User: A methionine near the end of a helix sits at the centre of this site on hupR1, a hydrogenase transcriptional regulatory protein from Planctomycetia. How does a nanobody meet it?

The target, possibly a single domain, is: MTSRILFVDDEGIVLKSLNRALSTTYDITTAYSAEEALGLLADQKFAVIVTDMRMPGGDGMWLIRKASEICSHCQFIVLTGNCDDATRENAMATGKVFAFLNKPCPIELLEEQIEKAIAARMEAYQV

The starting nanobody is: QVQLQESGGGLVQAGGSLRLSCAASGNTRRTYPAGWYRQAPGKEREFVAAILSKGGTSYADSVKGRFTISRDNAKNTVYLQMNSLKPEDTAVYYCASATFNYWGQGTQVTVSS

Model: With sequential numbering along each chain, that residue is the target's Met122. The nanobody's Phe47, Ala50 and Phe100 surround it. CDR2 lies against the same helix around Glu115, CDR3 reaches Lys45, and CDR1 meets the target's N-terminus. Every structure here, and every gain, loss or tie, is a computed estimate rather than a measurement.

User: Each candidate mutates the incumbent, the best nanobody so far. What happens with L52F and T99N?

Model: Leu52 in CDR2 rests on the target's Glu115, Ile118 and Ala119. Thr99 in CDR3 lies against Lys45, Phe46 and Ala47, and its backbone hydrogen-bonds to Arg121. Predicted affinity is lower with the pair. Phe52 trades Glu115 for Met122, and Asn99 bonds to the Lys45 backbone, but the nanobody's residues 98 and 99 lose their bonds to Arg121. Either mutation could be responsible.

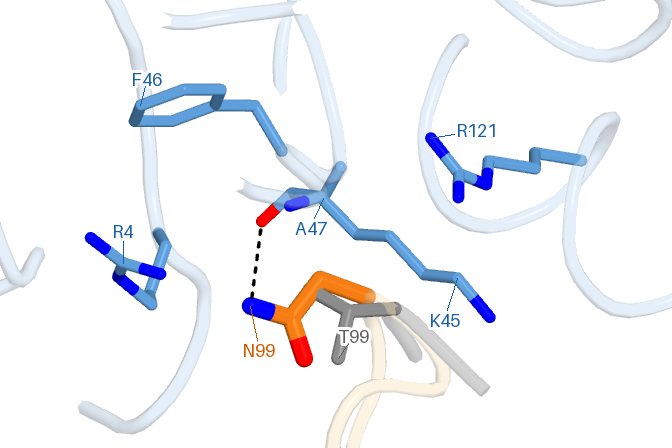
T99N near the target's Lys45 and Arg121, with the old side chain gray, the new one orange and target residues blue. In every panel, a dashed line is a polar contact in that particular model; some don't hold up in repeat predictions, and the text doesn't count them.

User: What about R29Y with G35M?

Model: Both are in CDR1, where Arg29 grazes the target's Met1 and Gly35 grazes Met122. This candidate is far less likely to bind, by the model, and has no reliable pose. A methionine may not fit where glycine sat, though that is a guess.

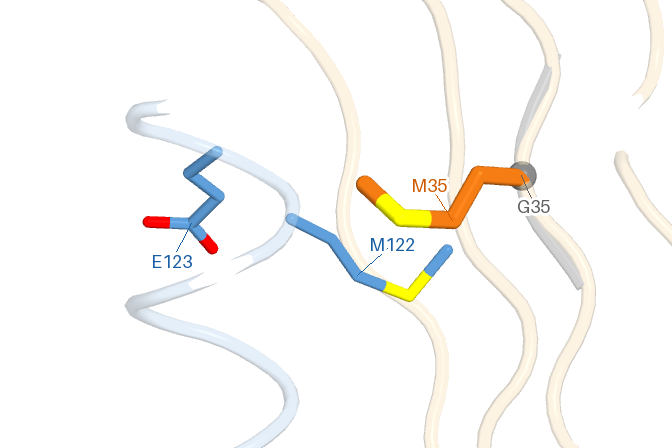
G35M overlaid on the incumbent's pose, near the target's Met122 and Glu123.

User: And R29Q with P33R?

Model: Arg29 has only that brush with Met1, and Pro33, also in CDR1, has no steady partner. The mutations are predicted to impair binding severely. No dependable pose emerges, so contacts cannot explain it.

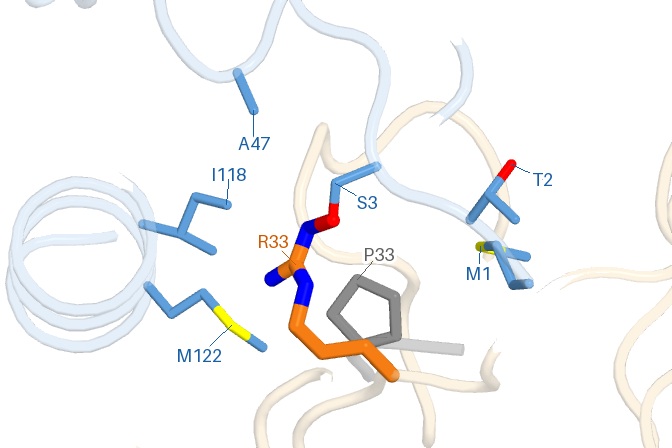
P33R among the target's Met1, Ser3, Ile118 and Met122.

User: How do T99I and F100D fare in CDR3?

Model: Thr99 lies along the Lys45 loop, while Phe100 leans on the target's Arg121, Met122 and Tyr125. Predicted affinity is about unchanged, so the incumbent stays. The pose shifts: Ile99 has no steady contact and Asp100 only skims Met1. Elsewhere, Pro33 reaches Ile118 and the nanobody's Asn101 swaps Lys45 for a hydrogen bond to Tyr125, which may compensate.

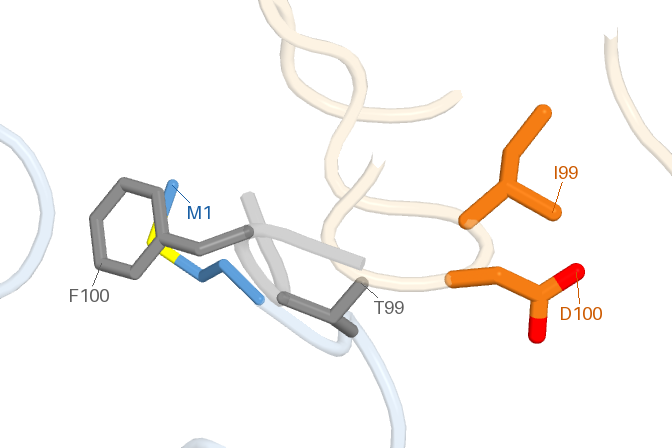
T99I and F100D near the target's Met1, with the old nanobody overlaid on the new pose.

User: What do L52R and F100Y do?

Model: They replace the leucine beside Ile118 and the phenylalanine beside Met122. Predicted affinity is far lower, and the model cannot place the nanobody with confidence. Adding a charge and a hydroxyl at largely nonpolar contacts may be costly.

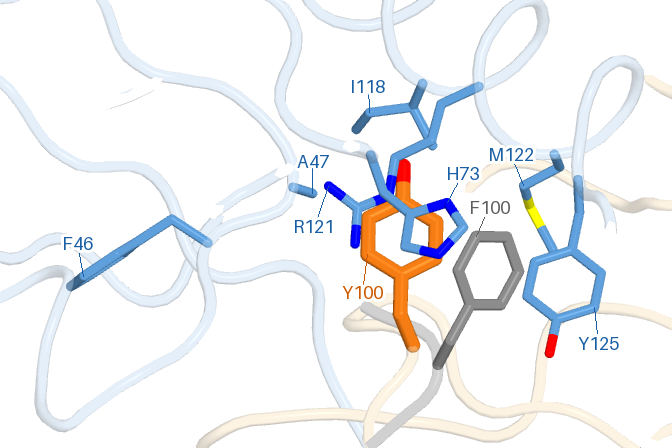
F100Y overlaid on the incumbent's pose, near the target's Arg121, Met122 and Tyr125.

User: What about N101E?

Model: Asn101 in CDR3 rests against the target's Lys45. The mutation is predicted to improve binding, and this candidate becomes the incumbent. Glu101 keeps the same contact. A negative charge plausibly suits the neighbouring lysine, although no salt bridge appears.

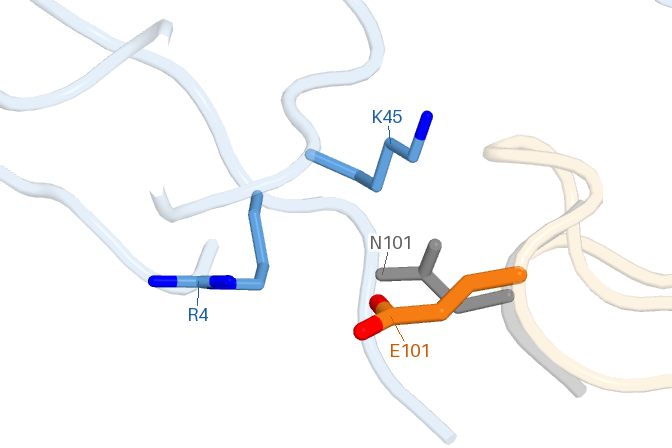
N101E beside the target's Arg4 and Lys45.

User: And Y32K with S53T?

Model: Tyr32 in CDR1 covers the target's Met1 and Thr2, and the backbone of Ser53 in CDR2 bonds to Glu115. The candidate is about as likely to bind, by the model, and is not kept. Thr53 adds hydrogen bonds to Ser3 and Glu115 and touches Thr25 and Tyr26. However, Lys32 retains only Met1, and the nanobody's Arg30 comes near the like-charged Arg4. Gains and losses may cancel.

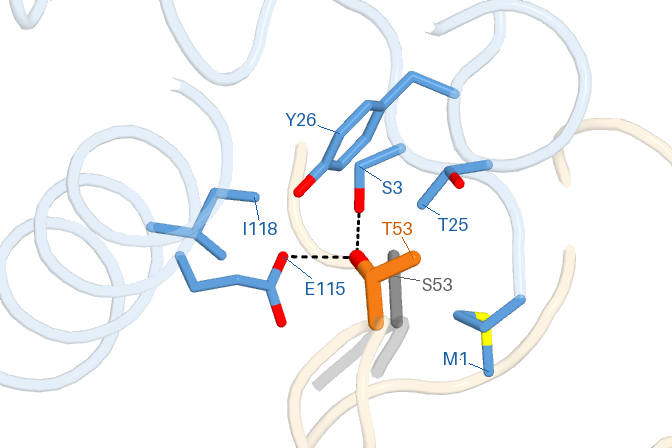
S53T among the target's Ser3, Thr25, Tyr26 and Glu115.

User: What does S97I do?

Model: Ser97 in CDR3 touches the target's Met1. Predicted affinity stays about level, leaving the incumbent in place. Ile97 finds no steady partner, and the Tyr32 contact with Met1, the Ala98 bond to Arg121 and the Thr99 contact with Ala47 disappear. These seem individually dispensable.

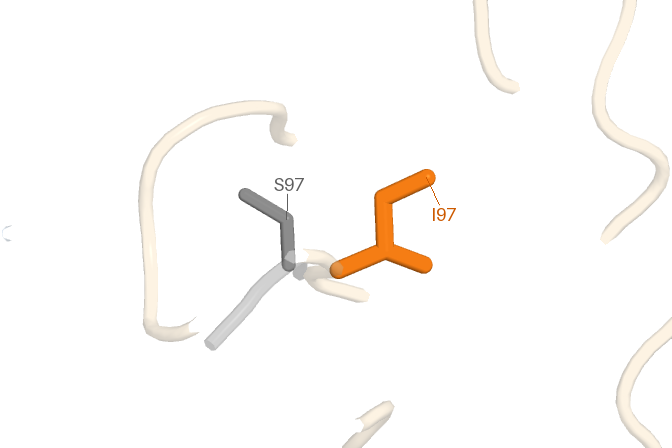
S97I with the old nanobody overlaid on the new pose and no target residue close enough to draw.

User: How about L52F with S97A?

Model: Leu52 sits on the helix and Ser97 on Met1. Together the mutations are predicted to impair binding. Phe52 keeps leucine's partners, Ala97 lets go of Met1, and Pro33 gains Met122. The nanobody's Ser53 and Lys54 lose their backbone bonds to Glu115, suggesting that the ring nudges CDR2 out of place.

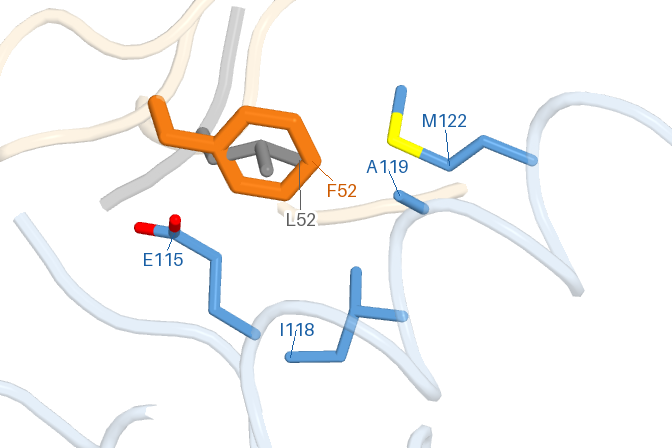
L52F against the target's Glu115, Ile118, Ala119 and Met122.

User: And A34V with L52K?

Model: Ala34 in CDR1 lightly touches the target's Met1 and Met122, and Leu52 spans Glu115, Ile118 and Ala119. Predicted affinity is much lower. Val34 settles on Met1 and Pro33 on Met122, but Lys52 misses Ile118, and Lys54 loses its backbone bond to Glu115. Lysine probably covers this hydrophobic spot poorly, though valine may share the blame.

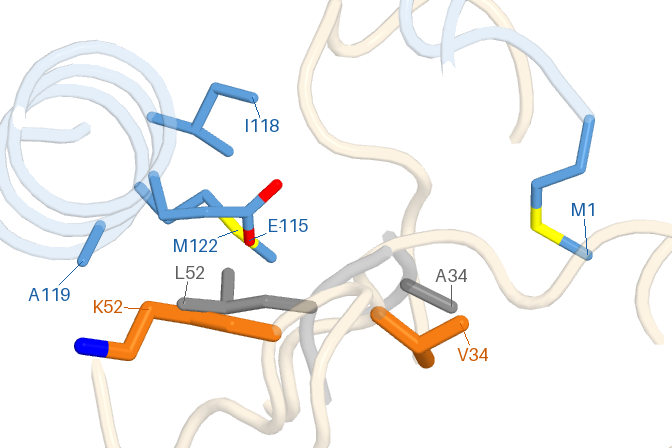
L52K and A34V near the target's Met1, Glu115, Ile118 and Met122.

User: What comes of L52F with E101P?

Model: Leu52 has those same helix contacts, and Glu101 lies against the target's Lys45. By the model, the candidate is much less likely to bind, and its pose is uncertain. Proline removes the charge and constrains the backbone, either of which could add to any cost of the ring.

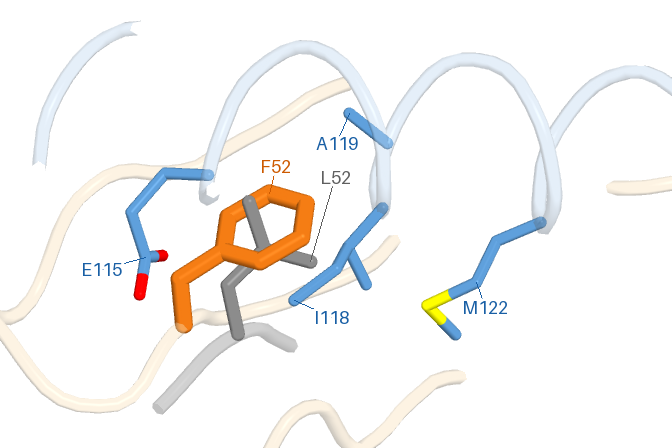
L52F near the target's Glu115, Ile118, Ala119 and Met122.

User: What does L52F do alone?

Model: Here only the leucine on Glu115, Ile118 and Ala119 changes, and predicted affinity is lower. Phe52 leaves Glu115 for Met122. This isolates a cost of phenylalanine, suggesting that shape matters here as well as hydrophobicity.

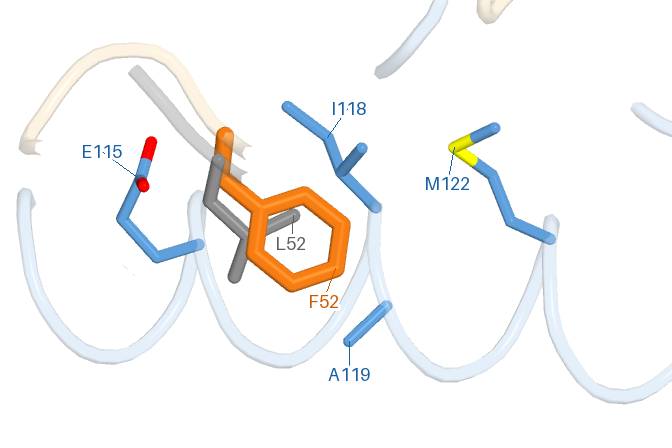
L52F beside the target's Glu115, Ile118, Ala119 and Met122.

User: What about P33R with E101V?

Model: In this incumbent, Pro33 touches the target's Ser3 and Ile118, and Glu101 touches Lys45. The pair is predicted to impair binding greatly, leaving no trustworthy pose. Both candidates with Arg33 behave this way, hinting at too little room, but each carries another mutation.

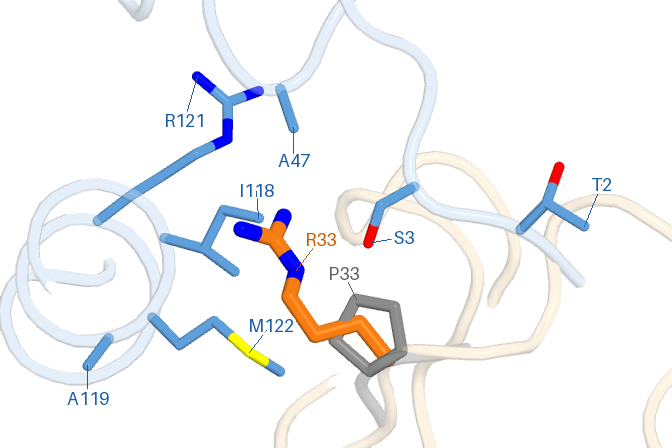
P33R overlaid on the incumbent's pose, near the target's Ser3, Ile118 and Met122.

User: And T28V with K54L?

Model: Thr28 in CDR1 has no steady contact. Lys54 in CDR2 lies on the target's Thr25, Glu111 and Glu115, with a salt bridge to Glu111 and a backbone bond to Glu115. Predicted affinity is higher, and both mutations carry forward. Leu54 keeps everything but the salt bridge, while Val28 grazes Met1. The nanobody's Asn27 now pairs backbones with Met1, and Arg29 touches Thr2 and bonds to the Ser23 backbone. The gain could come from leucine's packing, a better seated CDR1 or both.

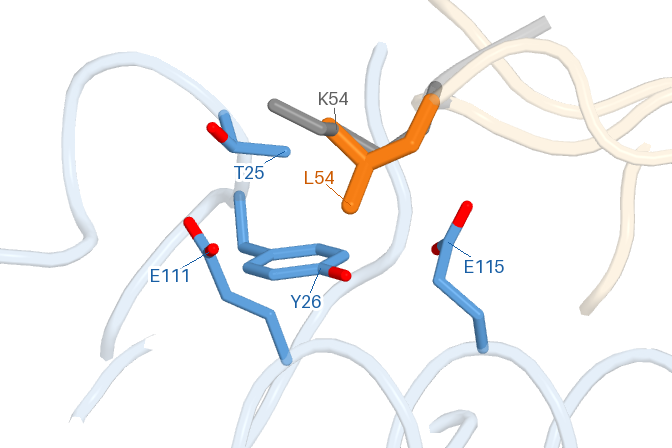
K54L among the target's Thr25, Tyr26, Glu111 and Glu115.

User: How do P33A and T99I fare?

Model: At this point Pro33 rests on the target's Ser3, and Thr99 on Ala47. The candidate is more likely to bind, by the model, and takes over as incumbent. Ala33 just brushes Ser3 and Ile118, while Ile99 reaches Lys45, Ala47 and Arg121. Ala98 loses its bond to Arg121, and Phe100 leaves Arg121 and Met122. Isoleucine may suit the nonpolar stems of lysine and arginine, but it made no steady contact when paired with F100D, so context seems to matter and the credit is shared.

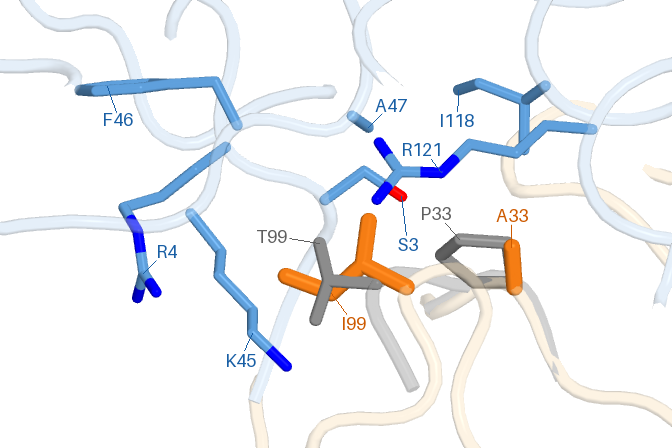
T99I and P33A near the target's Ser3, Lys45, Ala47, Ile118 and Arg121.

User: What does L52R do by itself?

Model: Leu52 still covers Glu115, Ile118 and Ala119. With arginine there, predicted affinity is far lower. Arg52 misses Ile118, as lysine did, and Leu54 loses Glu111. The nearby acidic residues apparently cannot repay the lost hydrophobic fit.

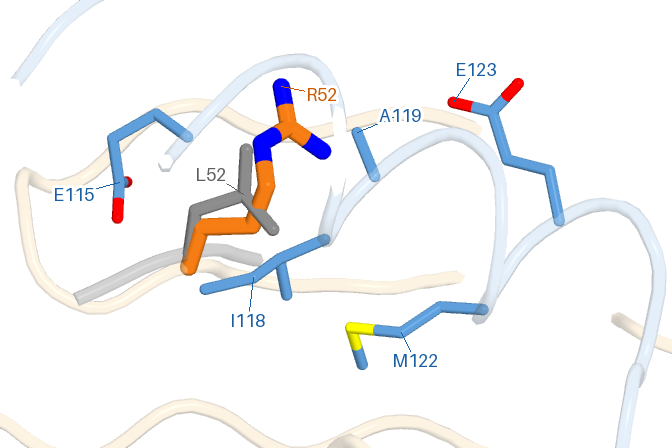
L52R beside the target's Glu115, Ile118, Ala119 and Glu123.

User: And A98I?

Model: Ala98 in CDR3 now sits against the target's Met122. The mutation is predicted to impair binding. Ile98 lies on Met1 and Thr2 instead, and although Ser53 gains a hydrogen bond to Ser3, Asn27 loses its pairing with Met1. The larger side chain probably disturbs the target's N-terminus.

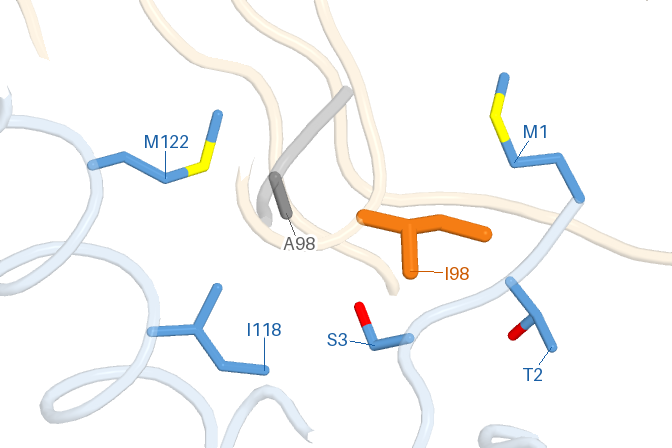
A98I among the target's Met1, Thr2, Ser3 and Met122.

User: What about L54H?

Model: Leu54 lies on the target's Thr25, Glu111 and Glu115, with its backbone bonded to Glu115. Histidine makes the nanobody less likely to bind, by the model. His54 retains all those contacts, so they do not explain the drop. Leucine may simply fit better than a polar ring.

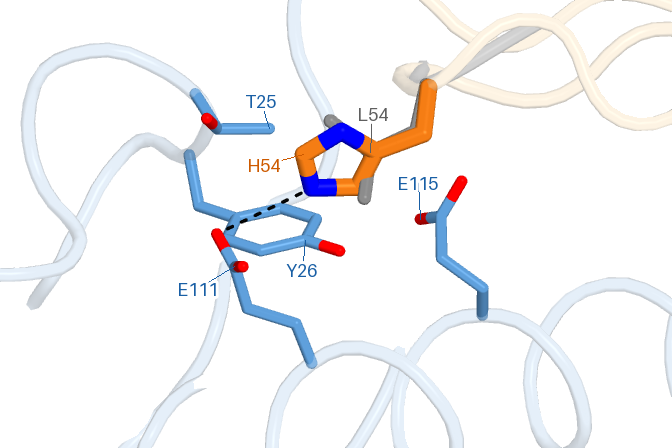
L54H among the target's Thr25, Tyr26, Glu111 and Glu115.

User: Which design is best overall?

Model: It is the one carrying T28V, P33A, K54L, T99I and N101E. Its predicted affinity is far higher than the starting nanobody's, and its modelled interface is confident.

Its sequence is: QVQLQESGGGLVQAGGSLRLSCAASGNVRRTYAAGWYRQAPGKEREFVAAILSLGGTSYADSVKGRFTISRDNAKNTVYLQMNSLKPEDTAVYYCASAIFEYWGQGTQVTVSS

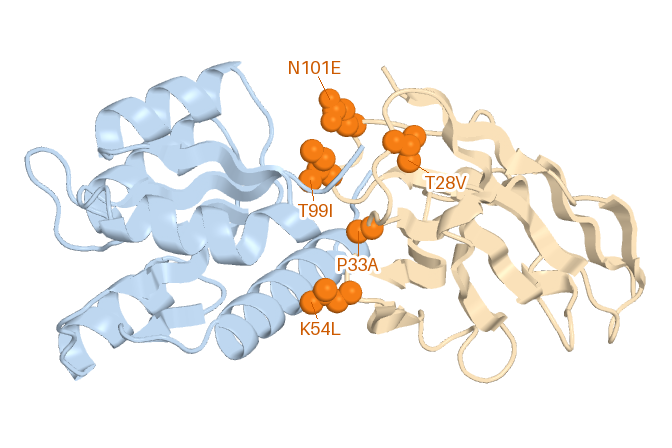
The final complex, with the target pale blue, the nanobody pale orange and the side chains that differ from the start as orange spheres.

User: So what does this target want from a binder?

Model: The predictions favor close nonpolar packing along the target's Glu115 to Met122 stretch. The clearest case is leucine at nanobody position 52, over Ile118. Leucine also suits position 54, while the backbone at 53 and 54 bonds to Glu115, and a small alanine at 98 fits against Met122. Glutamate is favored over asparagine at 101, though it makes no steady contact in the final model. Val28, Ala33 and Ile99 are supported only as parts of pairs.

The nanobody's Asn27 and Arg29 hold the backbone of the target's Met1. Its Phe47 and Ala50 cover Met122, and Tyr37, Arg45 and Trp103 gather around Tyr125, though none of those five is varied here.

The predictions argue against phenylalanine or a positive charge at 52, histidine at 54 and isoleucine at 98, and less certainly against long side chains at 33 and 35. Even beside the target's glutamates, they favor a snug fit over an added positive charge.